The target is a DUF86 domain-containing protein from Halanaerobium: MVDAEVVRNKLEHLEEYINDLEEYQDLSLERLAGDKVLFRYLERTIHLAVDSVLNIGSHIISDERLGNPKVNSEIIEILAENHIIKENVESYIKMAKFRNVIVHDYAEIDPEILLMIIKENVIDLKVIFRWYMEYID

The starting binder is a nanobody, numbered sequentially along its chain: EVQLVESGGGLVQPGRSLTLSCAASGFTVDNYIMGWYRQAPGKQRELVAAIGSRRTIYADSVKGRFTISRDNAKNSIYLQMNSLRPEDTALYYCARIDPWWGSDADYYWGQGTQVTVSS

In silico complex, binder last:
Amino acid sequence: MVDAEVVRNKLEHLEEYINDLEEYQDLSLERLAGDKVLFRYLERTIHLAVDSVLNIGSHIISDERLGNPKVNSEIIEILAENHIIKENVESYIKMAKFRNVIVHDYAEIDPEILLMIIKENVIDLKVIFRWYMEYID
Amino acid sequence: EVQLVESGGGLVQPGRSLTLSCAASGFTVDNYIMGWYRQAPGKQRELVAAIGSRRTIYADSVKGRFTISRDNAKNSIYLQMNSLRPEDTALYYCARIDPWWGSDADYYWGQGTQVTVSS
């Protein structure tokens, strides 16, 4: 049985990260590529948001005894098998794999890739935030 | 099998227009980020324009002159290139970009179509 108050507290941090990223939906490539402080802030904020999604998912899996994921993408698979992730599972698997690349490689993400993630993939964070909220209600 | 076939390149005078086309097969273009990249001789491949489900991105050098669009019925994307300049001369590639980028395997490229802008 998942403790809804614990999950709700974790969701508050995720919501902050999502809101921070959404402030930059109209960001230009020139501004992102030319402002190293902004680039690192947004890159870090995406890391924190993705980590939060995976941490909440892992917490639910553990508390509900839904499985034993060995890698981040298995968290997504278990959540999908249990109807917590309701659609677009391939995108969430790629999100989990993206987390591994940026943590372990030291290579900087190209500014156009970071911008594409901000403009097109932050919606995935909003949707799973809603699914997690629905799950604990 | 994923395939991307570019067409519409050619030799044009400065100030003229061209439309590039990219016909896709093996997937539905409106489910992915689609993009146009270009590579001039001796330079690295660079993004020209990209189109997602809700947003577009343009390189600053082409903003206001180039327009990316998508036709879901023809499973195709286009690049309308107006006010062409000699520095737009390049091999232009159509690309499919998977969500969250992921890895090198998440890009699918066509063969390219040459655009040459010369007087």
């Amino acid at each position: 049985m998942v403790d809804a108050e614990v999950v709700r507290n974790k969701l508050e941090h995720l919501e902050e990260y999502i809101n921070d990223l959404e402030e930059y939906q109209d960001l230009s490539l020139e501004r992102l590529a030319g402002d190293k402080v902004l680039f690192r802030y947004l890159e870090r904020t995406i890391h924190l948001a993705v980590d939060s999604v995976l941490n909440i998912g892992s917490h639910i899996i553990s508390d509900e005894r839904l499985g034993n994921p060995k890698v981040n993408s298995e968290i997504i698979e278990i959540l999908a098998e249990n109807h917590i992730i309701k659609e677009n599972v391939e995108s969430y698997i790629k999100m989990a794999k993206f987390r591994n690349v940026i943590v372990h490689d030291y290579a900087e993400i190209d500014p156009e890739i970071l911008l594409m993630i901000i403009k097109e993939n932050v919606i995935d964070l909003k949707v799973i935030f809603r699914w997690y909220m629905e799950y604990i209600d | 099998e994923v395939q991307l076939v570019e067409s519409g390149g050619g030799l044009v005078q400065p100030g003229r227009s061209l439309t590039l086309s990219c016909a896709a097969s093996g997937f539905t273009v409106d489910n992915y980020i689609m993009g146009w990249y270009r590579q001039a001789p001796g330079k690295q491949r660079e993004l020209v324009a990209a189109i997602g489900s809700r947003r577009t991105i343009y390189a600053d050098s082409v903003k206001g002159r180039f327009t990316i669009s998508r036709d879901n019925a023809k499973n195709s994307i286009y690049l309308q290139m107006n006010s062409l300049r000699p520095e737009d001369t390049a091999l232009y590639y159509c690309a499919r970009i998977d969500p969250w980028w992921g890895s090198d395997a998440d890009y699918y490229w066509g063969q390219g179509t040459q655009v040459t802008v010369s007087s």

All structures and outcomes here are computed predictions, and none comes from an experiment.

In the binder's CDR3, D98 forms a salt bridge with target K94, and Y107 grazes target I113. What do D98E and Y107S do together?

The candidate comes out behind the starting design in the prediction, so that design remains the reference. No reliable binding geometry emerges to explain the loss.

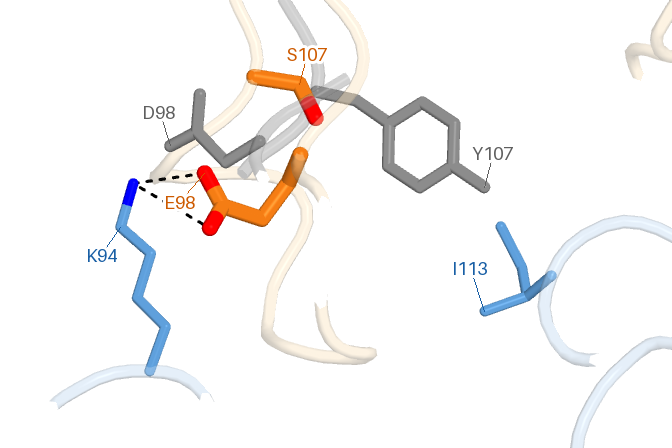
D98E and Y107S near target K94 and I113, with old side chains gray, new ones orange and target residues blue. The close-ups each come from a single predicted structure, whose polar contacts are dashed; only those that persist from model to model count as bonds in the text.

Also in CDR3, W101 rests against target V101 and I113, while S103 has no lasting contact. How do W101L and S103G fare?

They are predicted to strengthen binding greatly, and this candidate becomes the reference. The leucine only brushes target V101, but binder P99 gains target I117 and binder R55 hydrogen-bonds to target Q25, while binder W100 loses its hydrogen bonds. A smaller side chain and a flexible glycine may let the loop settle better, though their contributions cannot be separated.

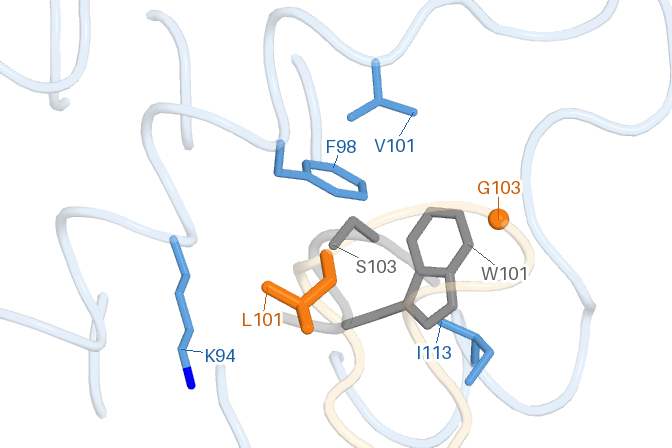
W101L and S103G with target K94, F98, V101 and I113.

G52 in CDR2 lies just within reach of target E120, as binder L101 does of target V101. What follows from G52E with L101I?

The pair is predicted to be strongly deleterious, and the binder cannot be placed with confidence. Glutamate might crowd and repel target E120, but the isoleucine could also contribute.

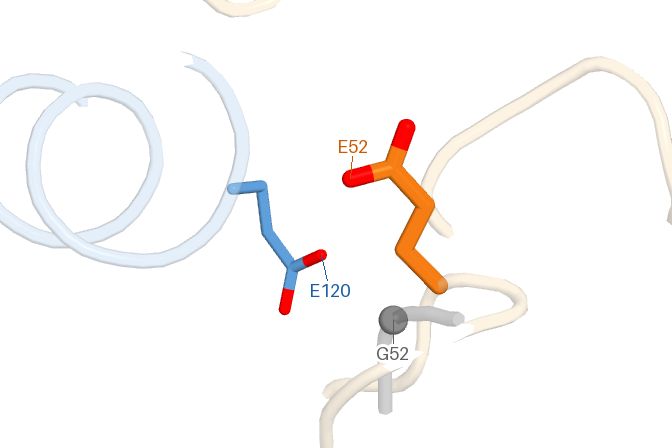
G52E beside target E120.

In CDR2, R54 makes a backbone hydrogen bond to target E120 and touches I123, while I57 lies against target L115, M116 and K119. What about R54F with I57N?

This candidate falls far behind in the prediction. Phenylalanine preserves the arginine's contacts, but asparagine scarcely reaches target K119, and binder S53 loses a hydrogen bond to target E120. Losing nonpolar cover over the target helix is a plausible cause.

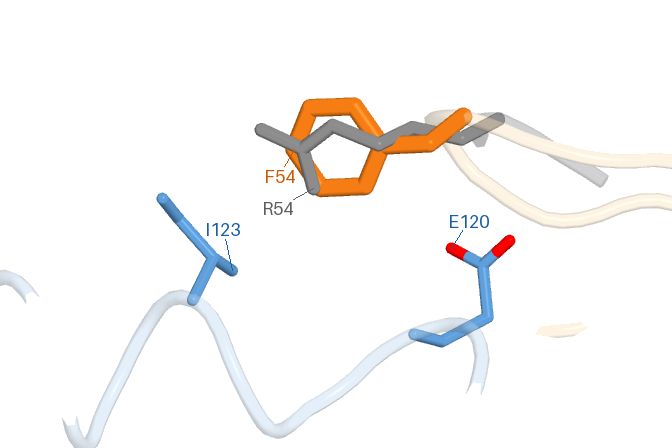
R54F with target E120 and I123.

Binder Y107 now hydrogen-bonds to target D110 and E112 and leans on I113, and binder G52 still skims target E120. How does G52K with Y107N compare?

It is expected to hurt badly, and yields no dependable pose. Candidates with either charge at position 52 have now lost, which suggests limited room, although each carries a second mutation.

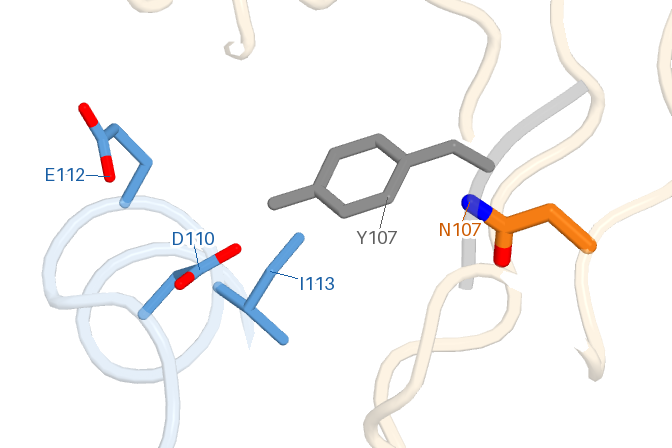
Y107N with target D110, E112 and I113.

I33 in CDR1 contacts target M116 and E120, and W100 in CDR3 nestles among target V50, K94, M95, F98, I117 and N121. What happens with I33K and W100K?

Predicted binding weakens sharply, with no trustworthy arrangement of the complex. Burying charges against these largely nonpolar surfaces is probably costly.

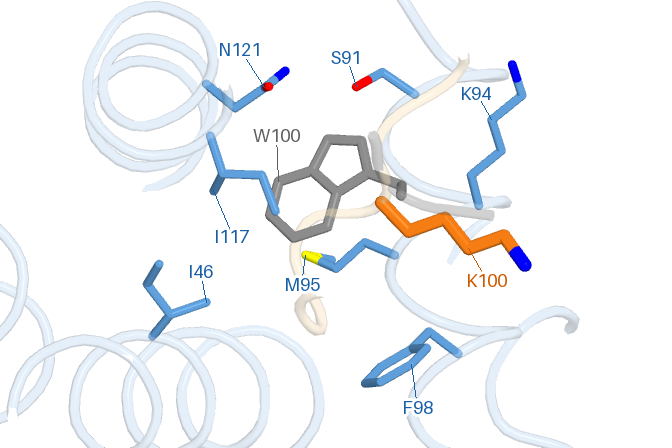
W100K amid target K94, M95, F98, I117 and N121.

R55 in CDR2 hydrogen-bonds to target Q25, touches K119 and makes a backbone hydrogen bond to E120. Binder D98 pairs with target K94. Where do R55Y and D98F lead?

The candidate comes out behind in the prediction. The tyrosine lies against target K119 and E120 and the phenylalanine against target K94, but the old hydrogen bonds and salt bridge disappear. Ring contacts apparently do not make up the difference.

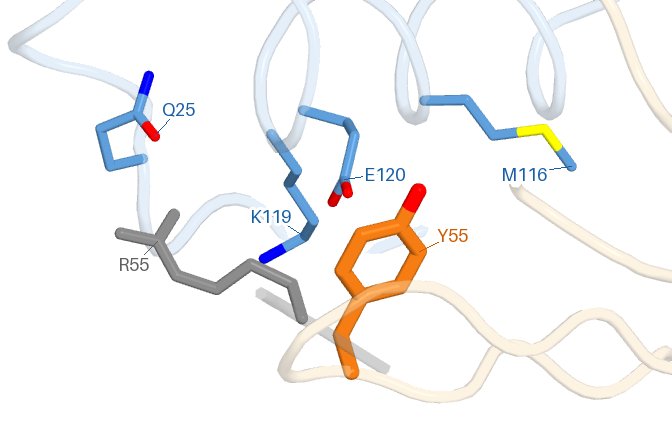
R55Y near target Q25, K119 and E120.

G102 in CDR3 hardly reaches target V101, whereas binder Y107 engages target D110, E112 and I113. What is the effect of G102W with Y107N?

The combination is predicted to be neutral and is not carried forward. Tryptophan spreads over target V101, A107, E108, I109 and I113, while asparagine makes no stable contact. A gain and a loss may be cancelling.

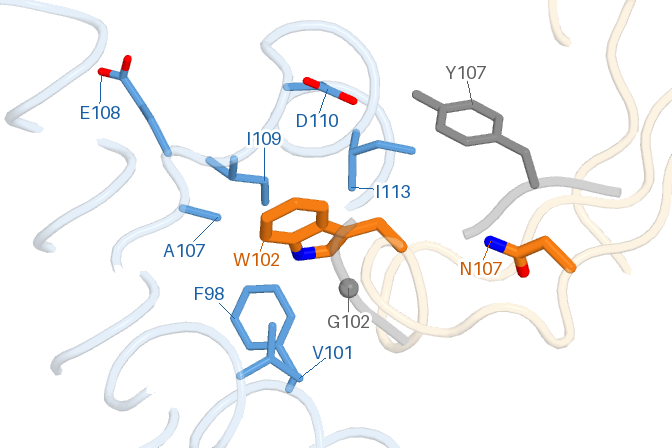
G102W and Y107N with target V101, A107, E108, I109, D110 and I113.

Binder I57 covers target L115, M116 and K119. Does I57T alone matter?

Predicted binding is about the same, and the reference keeps isoleucine. Threonine retains only target K119, while binder R55 adds a hydrogen bond to that residue's backbone. Full nonpolar cover here thus seems dispensable, so its loss alone may not explain the R54F and I57N result.

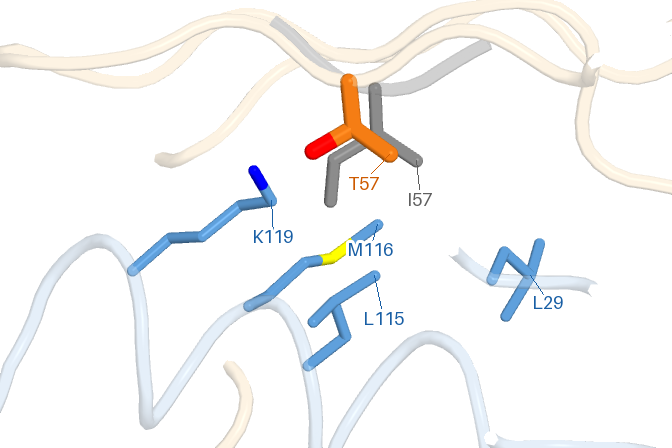
I57T with target L29, L115, M116 and K119.

D30 in CDR1 has no persistent partner, and D106 in CDR3 sits against target I113. What do D30S and D106A bring?

They are expected to help, and both enter the reference. Alanine keeps the contact with target I113, binder P99 gains target M116, and binder W100 regains its hydrogen bond to target D124. Alanine may suit a nonpolar neighbour better, and shedding negative charge may suit this acidic site, but neither mutation is tested alone.

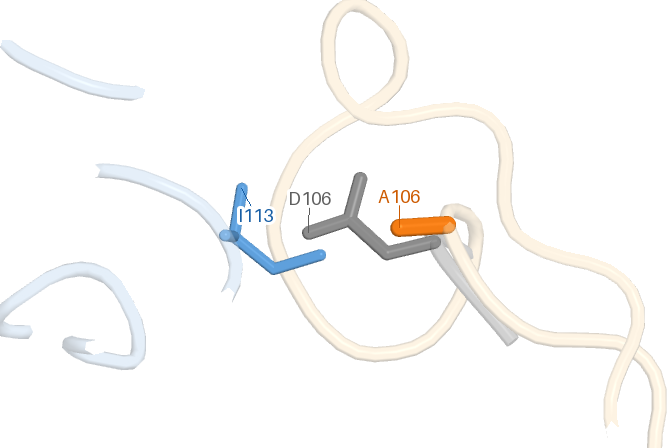
D106A beside target I113.

Binder W100 now also reaches target I46, and binder I33 still meets target M116 and E120. How do I33N and W100Y perform?

They are predicted to weaken binding. Asparagine keeps only target M116. Tyrosine touches target K94 and F98 and hydrogen-bonds to N121, but loses I46, V50, M95, I117 and D124, suggesting that the smaller ring underfills the pocket.

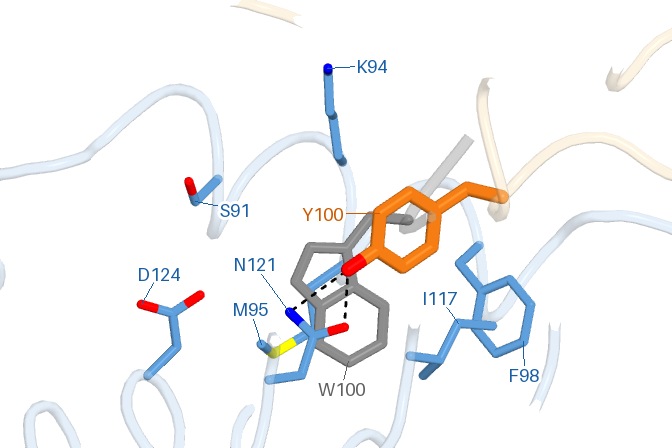
W100Y among target K94, M95, F98, I117, N121 and D124.

What if W100Y, in that same pocket, comes instead with G52T, at the glycine bordering target E120?

This candidate lands far behind in the prediction. Threonine hydrogen-bonds to target E120, but tyrosine again misses much of the pocket, and binder I33, Y37 and L47 lose contacts. Added bulk at position 52 may displace its neighbours.

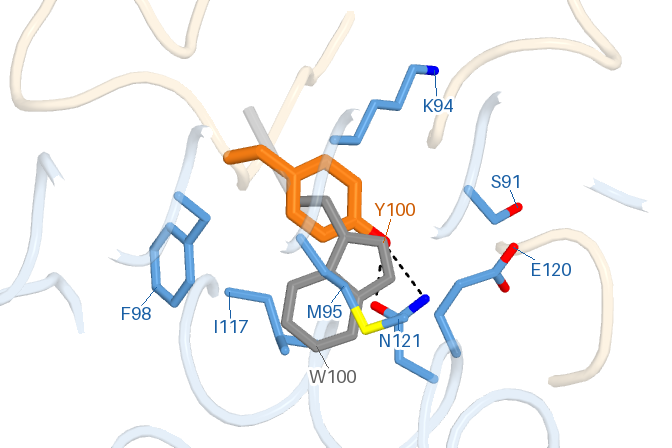
W100Y with target K94, F98, E120 and N121.

P99 in CDR3 rests on target M116 and I117. What does P99N do?

It is predicted to be deleterious. Asparagine keeps target I117 and hydrogen-bonds to N121, but gives up M116, and binder W100 loses its bond to target D124. Proline's rigid, nonpolar ring probably helps position the adjacent tryptophan.

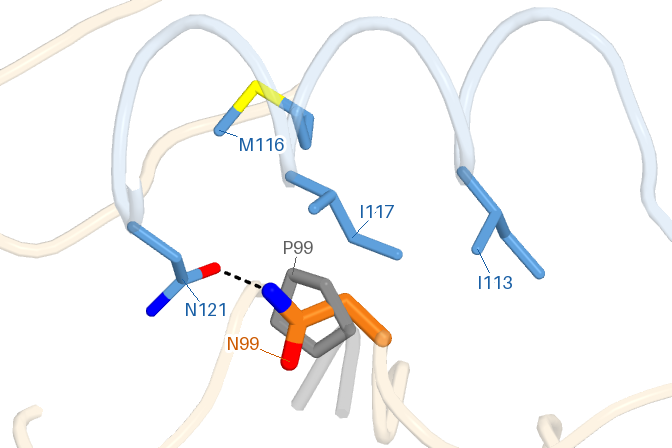
P99N near target M116, I117 and N121.

Binder L101 now touches target K94, and binder Y107 holds target D110, E112 and I113. What comes of L101V with Y107N?

The mutations are expected to hurt. Neither new side chain maintains a contact, and the binder's framework Y37 lets go of target E112. Unlike the candidate with G102W, this one seems to gain too little to offset the missing tyrosine.

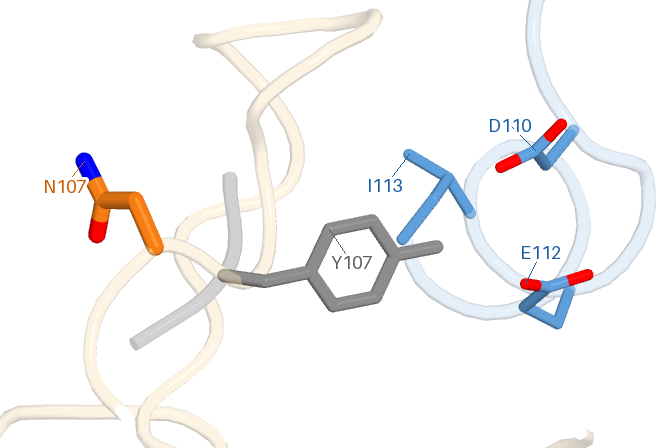
Y107N beside target D110, E112 and I113.

Binder R55 hydrogen-bonds to target Q25, makes a backbone bond to E120 and lies along K119. How does R55M fare?

It comes out ahead in the prediction and joins the reference. Methionine keeps only target K119, and binder S53 loses a hydrogen bond, so the contacts do not explain the gain. One possibility is that a flexible, uncharged chain avoids repelling the lysine. Tyrosine also removes the charge, but its candidate includes D98F.

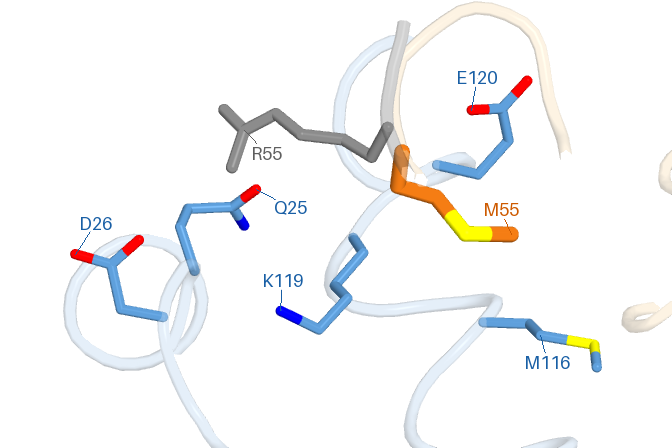
R55M near target Q25, K119 and E120.

Binder W100 still fills the pocket around target M95, F98 and I117. What does W100K do on its own?

It is predicted to weaken binding greatly. The binder shifts, the lysine only skims target F98, V101, I113 and I117, and neighbouring CDR3 residues lose contacts. This isolated mutation supports the idea that tryptophan anchors the loop.

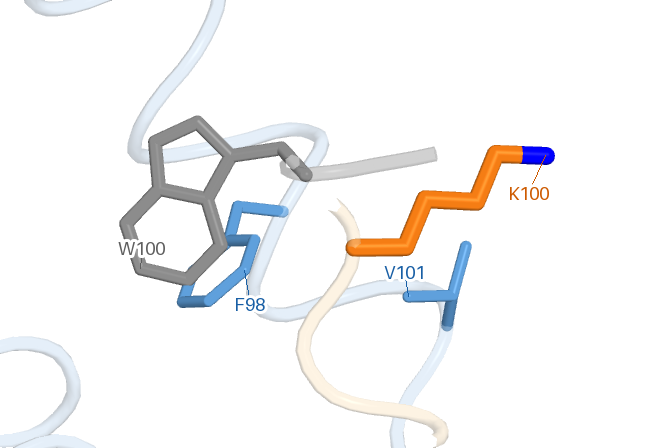
W100K near target F98 and V101, with the old binder laid onto the new pose.

Binder G102 grazes target V101, while binder Y107 bonds to target D110 and touches I113. What results from G102F with Y107K?

The candidate trails the reference in the prediction. Phenylalanine reaches target F98, V101, A107, E108 and I109, but lysine finds no steady partner despite the nearby acids, and binder Y37 loses target E112. The added surface apparently cannot repay those losses.

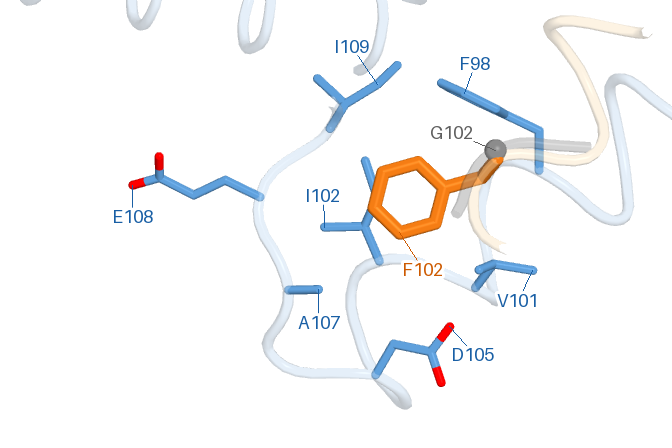
G102F with target F98, V101, A107, E108 and I109.

Binder I57 now contacts target L29, L115 and K119, and binder L101 meets target K94. What about I57Y with L101D?

The pair is predicted to be deleterious. Aspartate forms a salt bridge with target K94, but tyrosine retains only target L29, and binder Y37 loses target E112. The ring may fit poorly, or the salt bridge may not repay the cost of stripping water from aspartate.

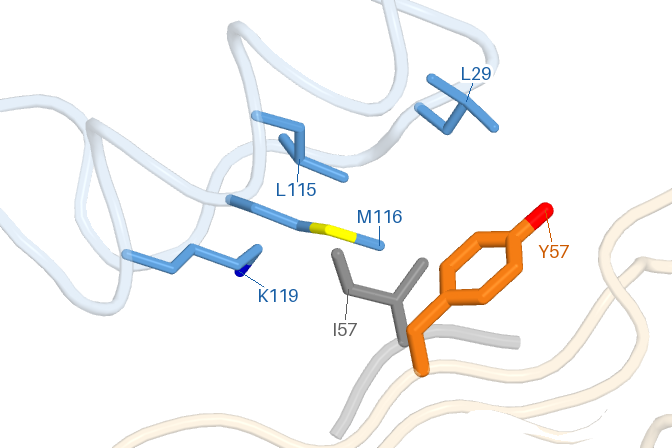
I57Y with target L29, L115, M116 and K119.

The best design overall carries D30S, R55M, W101L, S103G and D106A, and comes out far ahead of the start in the prediction, with a confidently modelled interface: EVQLVESGGGLVQPGRSLTLSCAASGFTVSNYIMGWYRQAPGKQRELVAAIGSRMTIYADSVKGRFTISRDNAKNSIYLQMNSLRPEDTALYYCARIDPWLGGDAAYYWGQGTQVTVSS

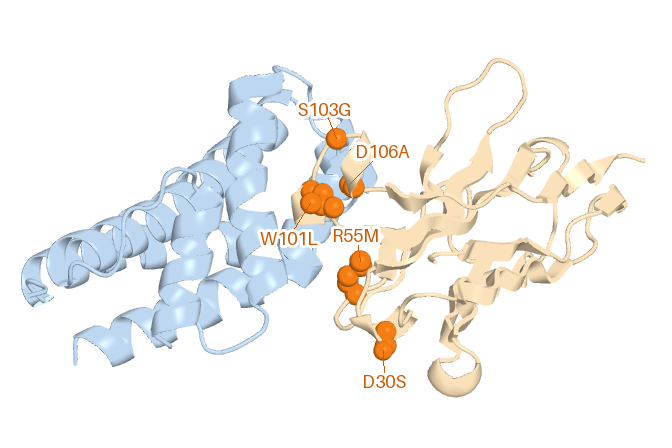
The final complex, with the target pale blue, the binder pale orange and side chains that differ from the start as orange spheres.

Against this target, the predictions favor tryptophan at binder position 100, filling the pocket lined by target I46, V50, M95, F98 and I117, with proline at 99 beside it. Around that core, the best design keeps binder D98 paired with target K94, and nonpolar binder I33, L47 and I97 against target M116. Binder S53 and R54 make backbone hydrogen bonds to target E120, while binder Y37 and Y107 bond to target E112 and D110.

Elsewhere on the binder, the predictions favor methionine over arginine at 55, leucine at 101 together with glycine at 103, and serine at 30 together with alanine at 106. Position 57 accepts isoleucine or threonine. They disfavor lysine at 100 and asparagine at 99. On the weaker evidence of paired mutations, they also disfavor tyrosine at 100, polar residues at 33, replacing G52 or D98, and giving up Y107 without compensation. A new hydrogen bond or salt bridge is not expected to be enough when it comes at the expense of existing packing.